# Stepwise mutation of a nanobody against a *Teredinibacter turnerae* putative lipoprotein

Target lipoprotein: MKHLLVMAIAALTLLLNACANRGISTDYQTDVAFNEYRSYALLPVDPSVYANPKVSEITIKRIGTVLKKQLSNRYSEVDPNSADFLVRYFLVLDERMKVESYNANFGIYRSGFAYGHAYDTPDLHNTYYQQGSIIVDILDAKSQEVVWRGSTEGKVKEGLSPEQREARVAAQLSDLFEHFPPKAN

Starting nanobody: DVQLVESGGGLVQPGGSLRLSCAYSGSVSSINAVDWYRQAPGKERELVAGILFRKDGAADSTNYADSVKGRFTISRDSAKNTVYLQMNSLKPEDTAVYYCNAIKFTDSGIDHYWGQGTQVTVSS

The two are predicted to dock like this:
Amino acid sequence: MKHLLVMAIAALTLLLNACANRGISTDYQTDVAFNEYRSYALLPVDPSVYANPKVSEITIKRIGTVLKKQLSNRYSEVDPNSADFLVRYFLVLDERMKVESYNANFGIYRSGFAYGHAYDTPDLHNTYYQQGSIIVDILDAKSQEVVWRGSTEGKVKEGLSPEQREARVAAQLSDLFEHFPPKAN
Amino acid sequence: DVQLVESGGGLVQPGGSLRLSCAYSGSVSSINAVDWYRQAPGKERELVAGILFRKDGAADSTNYADSVKGRFTISRDSAKNTVYLQMNSLKPEDTAVYYCNAIKFTDSGIDHYWGQGTQVTVSS
Repeated sequence: MKHLLVMAIAALTLLLNACANRGISTDYQTDVAFNEYRSYALLPVDPSVYANPKVSEITIKRIGTVLKKQLSNRYSEVDPNSADFLVRYFLVLDERMKVESYNANFGIYRSGFAYGHAYDTPDLHNTYYQQGSIIVDILDAKSQEVVWRGSTEGKVKEGLSPEQREARVAAQLSDLFEHFPPKAN
Repeated sequence: DVQLVESGGGLVQPGGSLRLSCAYSGSVSSINAVDWYRQAPGKERELVAGILFRKDGAADSTNYADSVKGRFTISRDSAKNTVYLQMNSLKPEDTAVYYCNAIKFTDSGIDHYWGQGTQVTVSS
């Protein structure tokens, strides 16, 4: 009886850890020297995104504030024109939203200075994000290419205080940044 | 408070070259980047090339759409407050109005400044 209880508790612990990790997806370019990065800049949000009434400026700024806090623990925040890497992020507002990469159009700001909601992606894999997901791009400032992308799923939850909302964002981004920088060989 | 004037457009034969200029004035020390866009008739405006101004002594960072890589070169002459787009090996598909876009980061977001555009026509 005691061995079955211990085995059940251990299995429950493993299941909880697996669920916590299932909401994270990362991808990166393998020939980037991520361990040489020292400085970053968070790209500002394009004000045009606030024309959409579904966009909460308070929520967008909360995410940016948490990003800066966590990145500044490991990197120096500098002017975008002097940074080693640039950071942009998207909040998924609708579970049917797609992230789209336009090589010919670069989206609204391929040159690395756009914030906004998720874009439509080309329909090769029909990538849909859950509402409330945060997508973070790391761009190498010299090449202006996306060298790392991470996403973290989050459920939209009603009735939270501002402090509770910030704590949830902090947990989401802390879990995501366990995967940045990606491990070198 | 940032003004942009494009010039250098015109009619050119396939395989020819043009150099577009984007002269910027006003609050020029606050400009972070300049991009070239183009818009062909009936199509959406698309980014062609971008230049991020470096302030750390490094060379300015450049990037290009796949359709123009190896043919177009973006550059800056900071003494003249001008960004250039050198367009070589021009094709009929490059026919468009070309716009420059200056980008200024602010505490509240991004300010965009657009020029009026310059026509490029590639035709025999």

Residues are numbered sequentially along each chain, without an antibody numbering scheme. All structures, and all verdicts on whether binding rose or fell, came from computation rather than experiment.

The site consisted mostly of target loops. The nanobody's CDR1 and CDR2 met target D79 to A83, its CDR3 lay against target L43 to D46 and Y109, and its framework reached target A141 to Q144. Below, residues belong to the nanobody unless marked as the target's.

## Step 1: L52Y, R54F, I103W

In CDR2, L52 only grazed the target, while R54 hydrogen-bonded to the backbone of target N81 and A83. I103 in CDR3 packed against target Y109. With aromatics at all three positions, the design ranked far worse and had no reliable binding pose. Phenylalanine cannot supply arginine's hydrogen bonds, and the added bulk may also have crowded the interface.

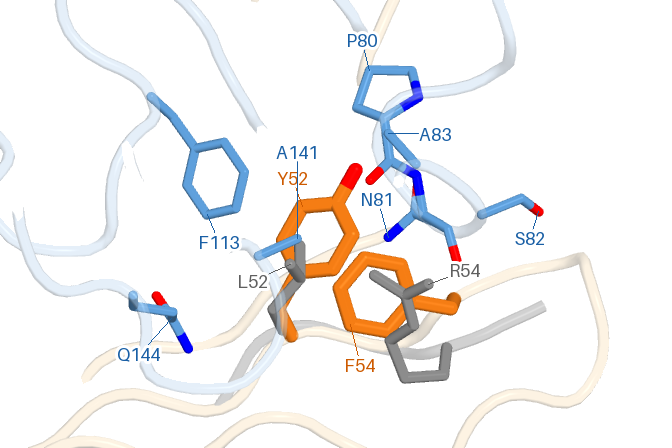
L52Y and R54F near target N81, A83 and Q144, with old side chains gray, new ones orange and target residues blue. Each close-up shows one of several predicted models, with close polar atoms joined by dashes; only those that persist from model to model count as bonds in the text.

## Step 2: F53Y, K55D, D56N, G109L

F53 bonded to target N81 through its backbone, K55 formed a salt bridge with target D79, and D56 rested on target S82. G109 in CDR3 made little contact. Computed binding went down sharply. Although L109 gained packing on target P47, the salt bridge vanished, and D55 was probably repelled by the target's aspartate.

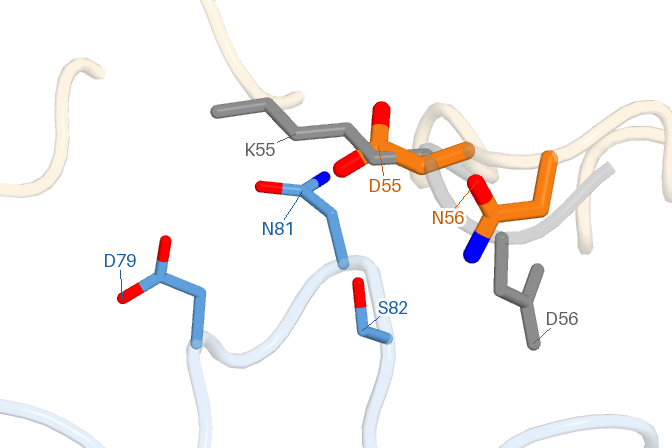
K55D and D56N beside target D79, N81 and S82.

## Step 3: K55R, D56G, I103L, H112Q

These mutations altered the partners of target D79, S82 and Y109, along with H112, which hydrogen-bonded to target D46. The variant ranked worse. R55 kept the salt bridge and L103 the packing, but G56 left target S82 and Q112 switched to target R110. Either change might explain the decline.

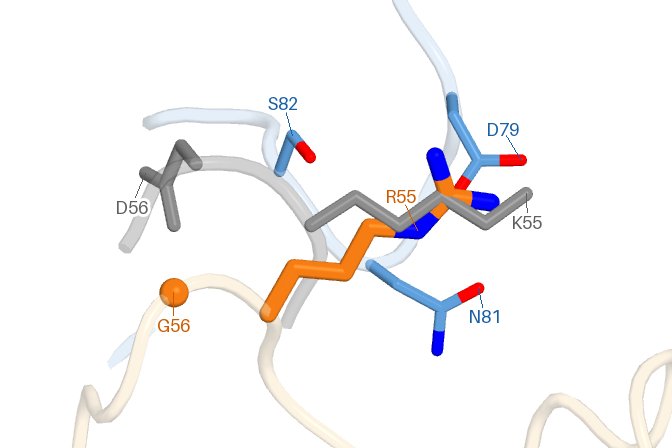
K55R and D56G with target D79, N81 and S82.

## Step 4: F53L, R54S, I103L, H112Y

F53 and R54 both bonded to target N81, while I103 and H112 held target Y109 and D46. Predicted binding was greatly reduced, and no dependable pose emerged. Serine is probably too short to reach the backbone groups that arginine bound.

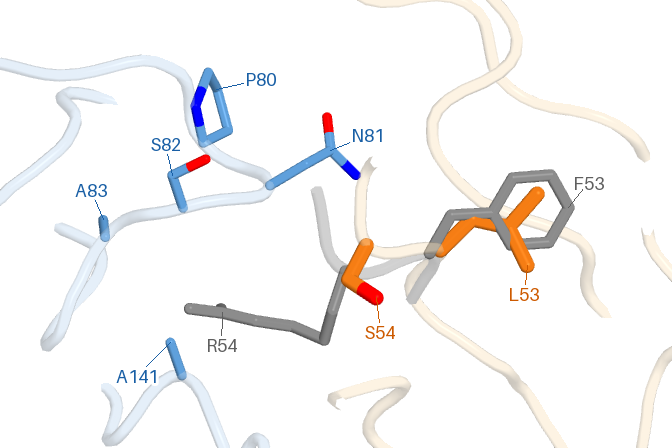
R54S and F53L near target P80 to A83.

## Step 5: I103V, F105L, T106M, H112R

Within CDR3, F105 packed against target L43, P44, P80 and F113, and T106 brushed target P44. I103 and H112 still met target Y109 and D46. The set was predicted to be highly damaging, leaving the pose uncertain. Shrinking F105 and I103 may have left nonpolar surface poorly filled.

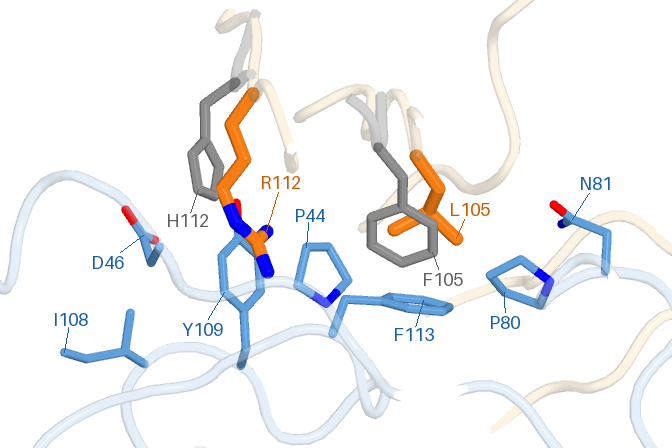
F105L and H112R among target P44, D46, P80 and Y109.

## Step 6: R54F, T106L, G109M, H112M

Nonpolar side chains replaced two hydrogen-bonding residues, R54 and H112, and two that skimmed target P44, T106 and G109. This design ranked far worse and could not be placed with confidence. Extra hydrophobic surface apparently did not compensate for the polar groups removed.

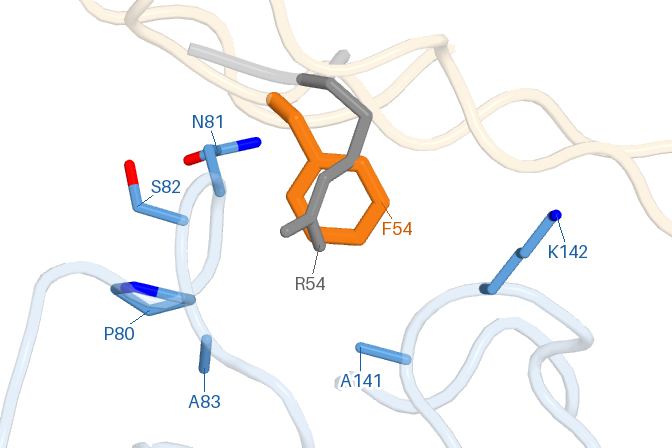
R54F beside target N81, S82 and A83.

## Step 7: F53V, K55D, G109E

F53 and K55 lay at target N81 and D79, and G109 sat close to target P44, V45 and P47. Computed binding fell steeply, with no trustworthy pose. As in step 2, charge reversal opposite target D79 was a plausible cause, and glutamate may also have suited the nonpolar patch poorly.

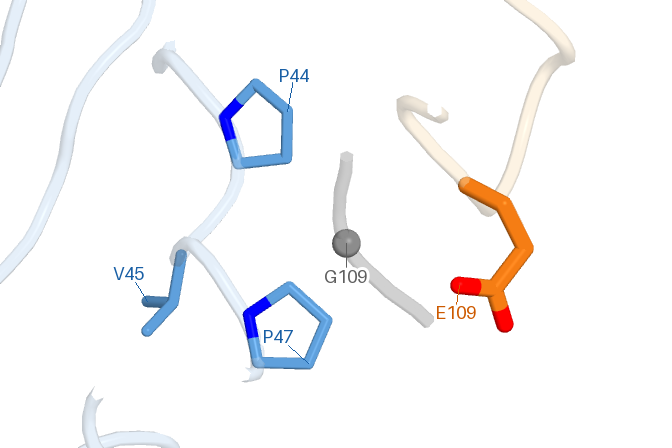
G109E near target P44, V45 and P47.

## Step 8: F53Y, I110L, D111E

F53 made its backbone bond to target N81, I110 packed along target P44 to D46, and D111 had no lasting contact. The variant ranked better and became the best design so far, so all three mutations were carried forward.

Y53 preserved the backbone bond. L110 still packed on target P44 and D46 and added a backbone-to-backbone hydrogen bond with target V45, while K55 gained packing on target D79. E111 stayed clear of the target. Leucine, unbranched at its beta carbon, may have let the two backbones pair more easily, though it was not tested alone.

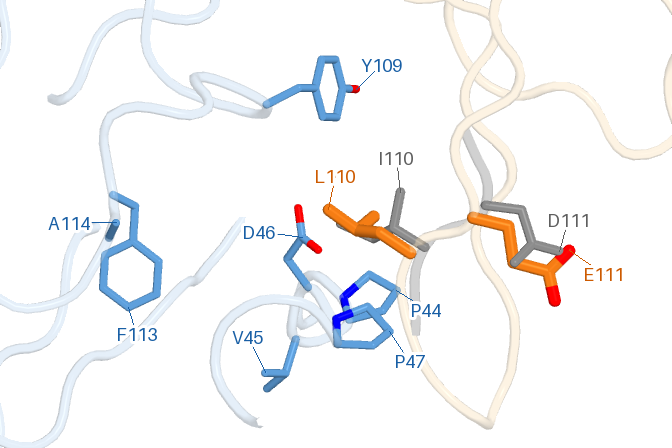
I110L and D111E near target P44 to P47 and Y109.

## Step 9: V28T, D35E, K104I, T106R

D35 in CDR1 was at the fringe of target Y109, and T106 at that of target P44. Neither V28 nor K104 made steady contact. Predicted binding was improved, and this became the best design so far, with all four mutations retained.

E35 hydrogen-bonded to the backbone of target I108 and packed on target Y109, presumably because its extra methylene extended its reach. The other three gained no contacts, although they may have contributed indirectly.

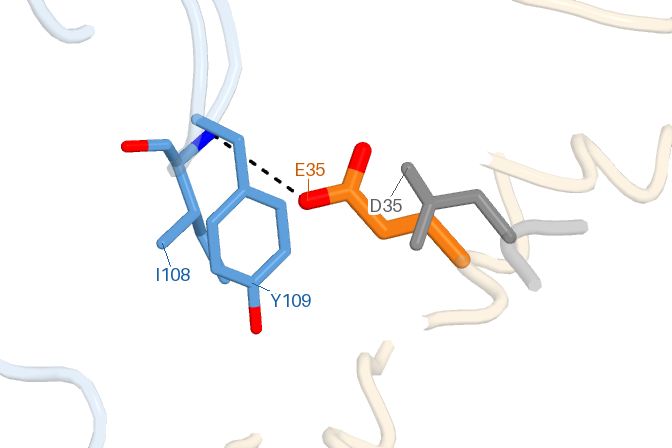
D35E with target I108 and Y109.

## Step 10: N32E, L52F, R54K, K55R

N32 in CDR1 hydrogen-bonded to target N81, and L52 now packed on target Y109 and Q144. R54 bound the backbone of target N81 to A83, and K55 paired with target D79. The design was predicted to bind much more weakly and lacked a credible pose. Lysine keeps arginine's charge but not its broad array of hydrogen-bond donors, and E32 gave up an amide donor, so both were suspects.

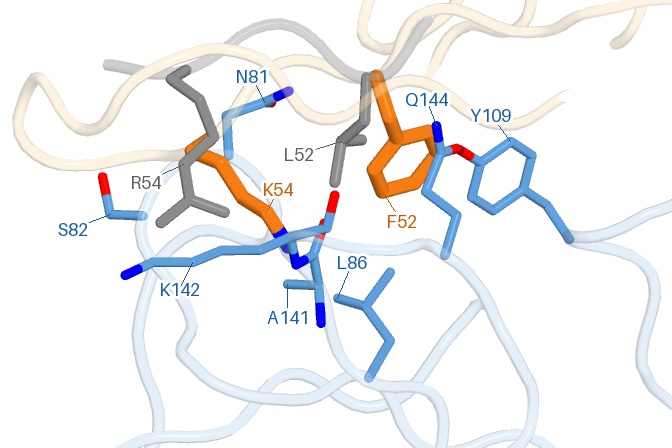
L52F and R54K near target N81, S82, Y109 and Q144.

## Step 11: I51P, R54L, F105V

I51 hardly met target Q144, whereas R54 held the target's N81 loop and F105 packed on target L43, P44, P80 and Y109. The variant ranked far worse, its pose unresolved. Two anchors were probably weakened at once, and proline may have distorted CDR2.

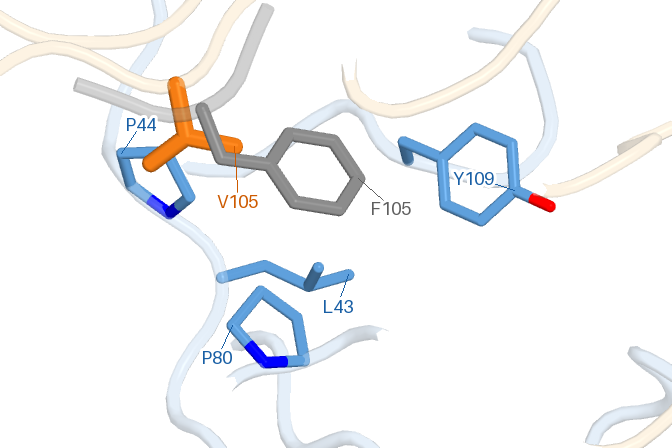
F105V among target L43, P44, P80 and Y109.

## Step 12: E35I, R54S, L110K

These positions bonded to the target's backbone at I108, N81 to A83, and V45, respectively. Replacing them was predicted to be severely damaging, and no firm pose remained. Isoleucine cannot make E35's hydrogen bond, serine lacks R54's reach, and lysine likely brought charge to a spot suited to nonpolar packing.

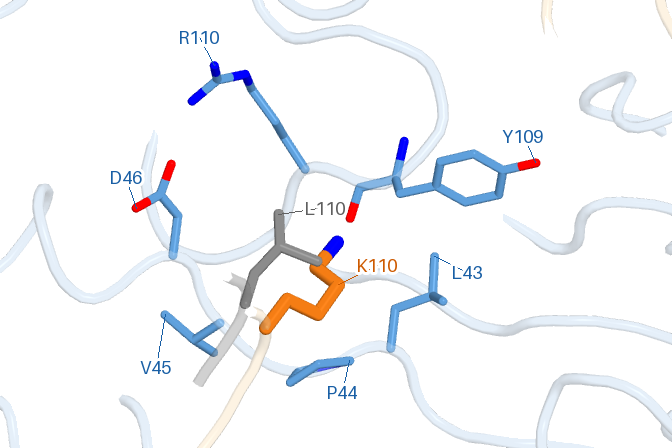
L110K near target P44 to D46 and Y109.

## Step 13: L52W, Y53F, K55R, L110T

L52 packed on target Y109 and Q144, Y53 and K55 bound target N81, and L110 lay along target P44 to D46. Computed binding dropped a long way. W52 exchanged target Y109 for P80, N81 and L86, and R55 kept the salt bridge, but T110 lost its packing and backbone bond. E35, R54 and framework S61 each lost a hydrogen bond, suggesting that the nanobody had shifted, perhaps to accommodate tryptophan.

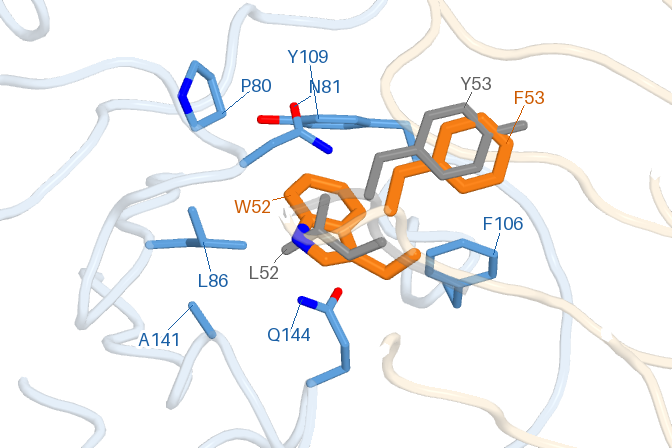
L52W and Y53F near target P80, N81, L86 and Q144.

## Step 14: R54Y, F105I, R106K

R54 bound the target's N81 loop, F105 sat against target L43, P44, P80 and Y109, and R106 grazed target P44. Predicted binding was much reduced, without a convincing pose. A single hydroxyl probably could not replace the guanidinium group, nor isoleucine the broad ring.

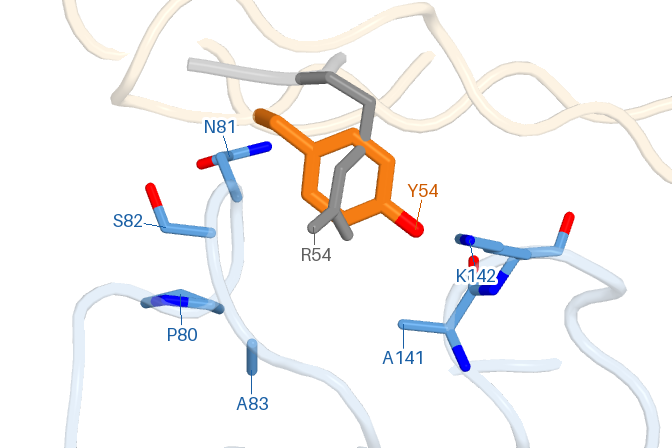
R54Y beside target N81, S82 and A83.

## Step 15: A33F, G50Q, K55S

A33 in CDR1 packed on target Y109, G50 in CDR2 bordered target Q144, and K55 paired with target D79. The design ranked far worse. S55 still bonded to target N81, but the salt bridge was gone. F33 stayed on target Y109, while E35 moved its hydrogen bond there from target I108, possibly crowded by the larger side chains.

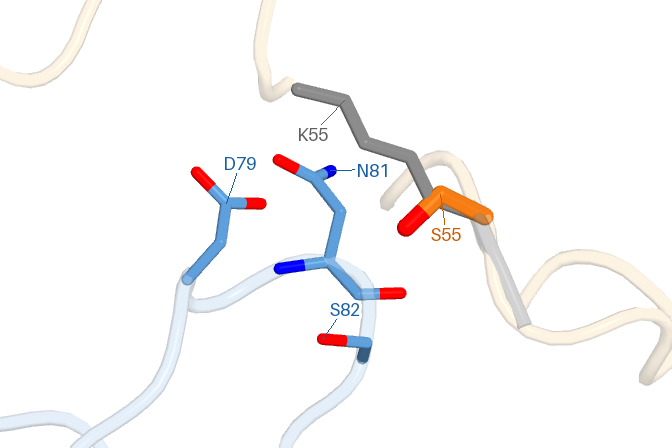
K55S with target D79, N81 and S82.

## Step 16: E35I, Y53L, D56Q, H112Y

E35, Y53 and D56 contacted target I108, N81 and S82, respectively, and H112 now only skirted target D46. This variant was predicted to bind far more weakly, with no assured pose. Loss of E35's hydrogen bond may have contributed, as in step 12.

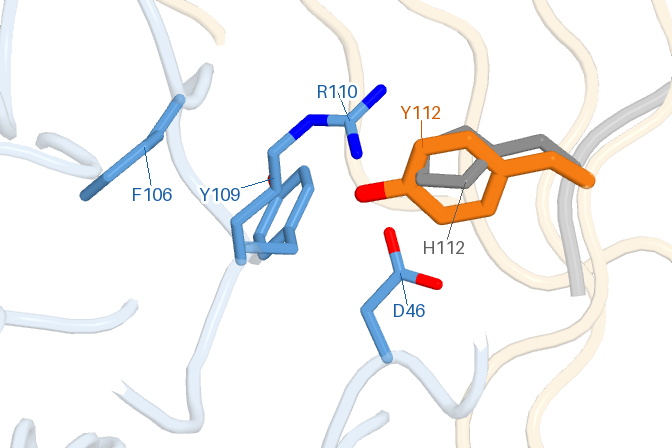
H112Y near target D46, Y109 and R110.

## Step 17: A33V, Y53Q, K55N, I103F

A33 and I103 both packed on target Y109, Y53 bonded to target N81, and K55 bridged to target D79. Computed binding went down markedly. Q53 and F103 kept their contacts, but V33 left target Y109, and N55 offered target D79 only a neutral hydrogen bond. R54 also lost its bond to target N81. Weaker electrostatics and looser packing were plausible causes.

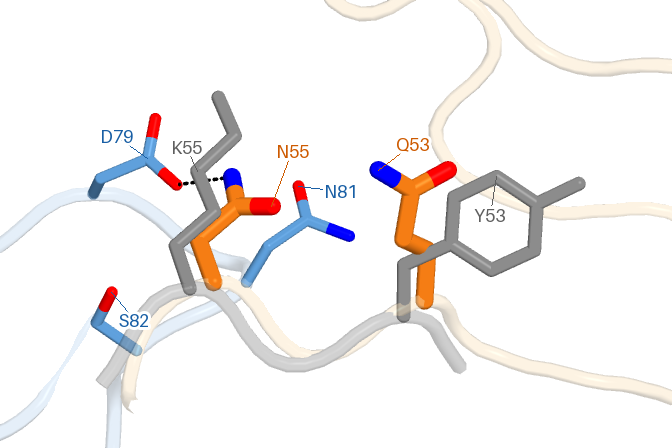
K55N and Y53Q beside target D79, N81 and S82.

## Step 18: A33V, Y53R, R54P

A33 rested on target Y109, while Y53 and R54 held the target's N81 loop. The combination ranked far worse and yielded no reliable pose. Proline donates no hydrogen bonds and restricts the backbone, so it probably disrupted CDR2's hold.

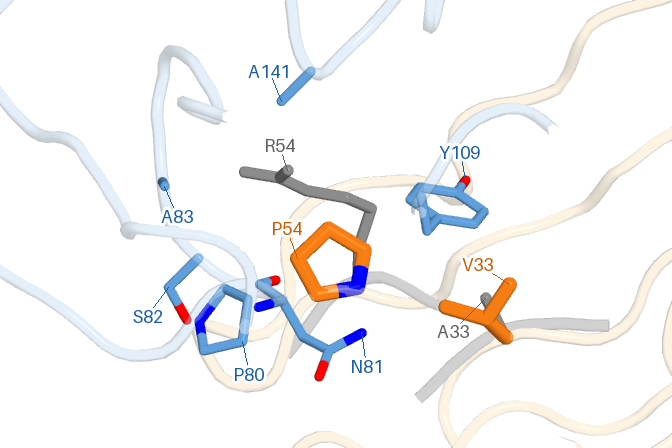
R54P and A33V near target N81 to A83 and Y109.

## The resulting design and the target's preferences

The best design overall came from step 9 and carried V28T, D35E, F53Y, K104I, T106R, I110L and D111E. It ranked better than the start and had a confidently predicted interface.

Final nanobody: DVQLVESGGGLVQPGGSLRLSCAYSGSTSSINAVEWYRQAPGKERELVAGILYRKDGAADSTNYADSVKGRFTISRDSAKNTVYLQMNSLKPEDTAVYYCNAIIFRDSGLEHYWGQGTQVTVSS

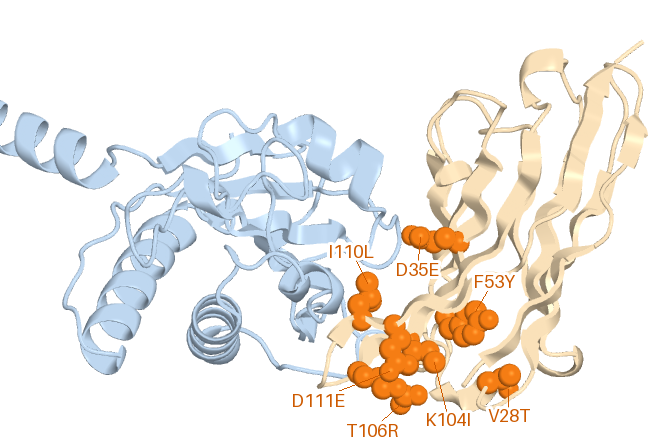
The final complex, with the target pale blue, the nanobody pale orange and side chains that differ from the start as orange spheres.

Because mutations always came in groups, the preferences at single positions are inferences. At the target's D79 to A83 loop, the predictions favor R54 to bond with the backbone, K55 to pair with the aspartate, and N32 to bond with the asparagine, alongside Y53 and D56. Every variant lacking R54 lost its confident pose, even the one with lysine.

Around target L43 to D46 and Y109, they favor nonpolar packing from a full aromatic ring at F105, a leucine at 110, a small A33, and the medium-sized L52 and I103. Glutamate at 35 reaches the backbone of target I108, and framework S61 and N63 hold the target's A141 to Q144 loop.

The predictions argue against replacing R54, putting an acidic or neutral residue at 55, shrinking F105, making 110 polar, or adding bulk at 33 and 52. They favor modest changes in length and shape that add hydrogen bonds to the target's backbone while leaving these anchors in place.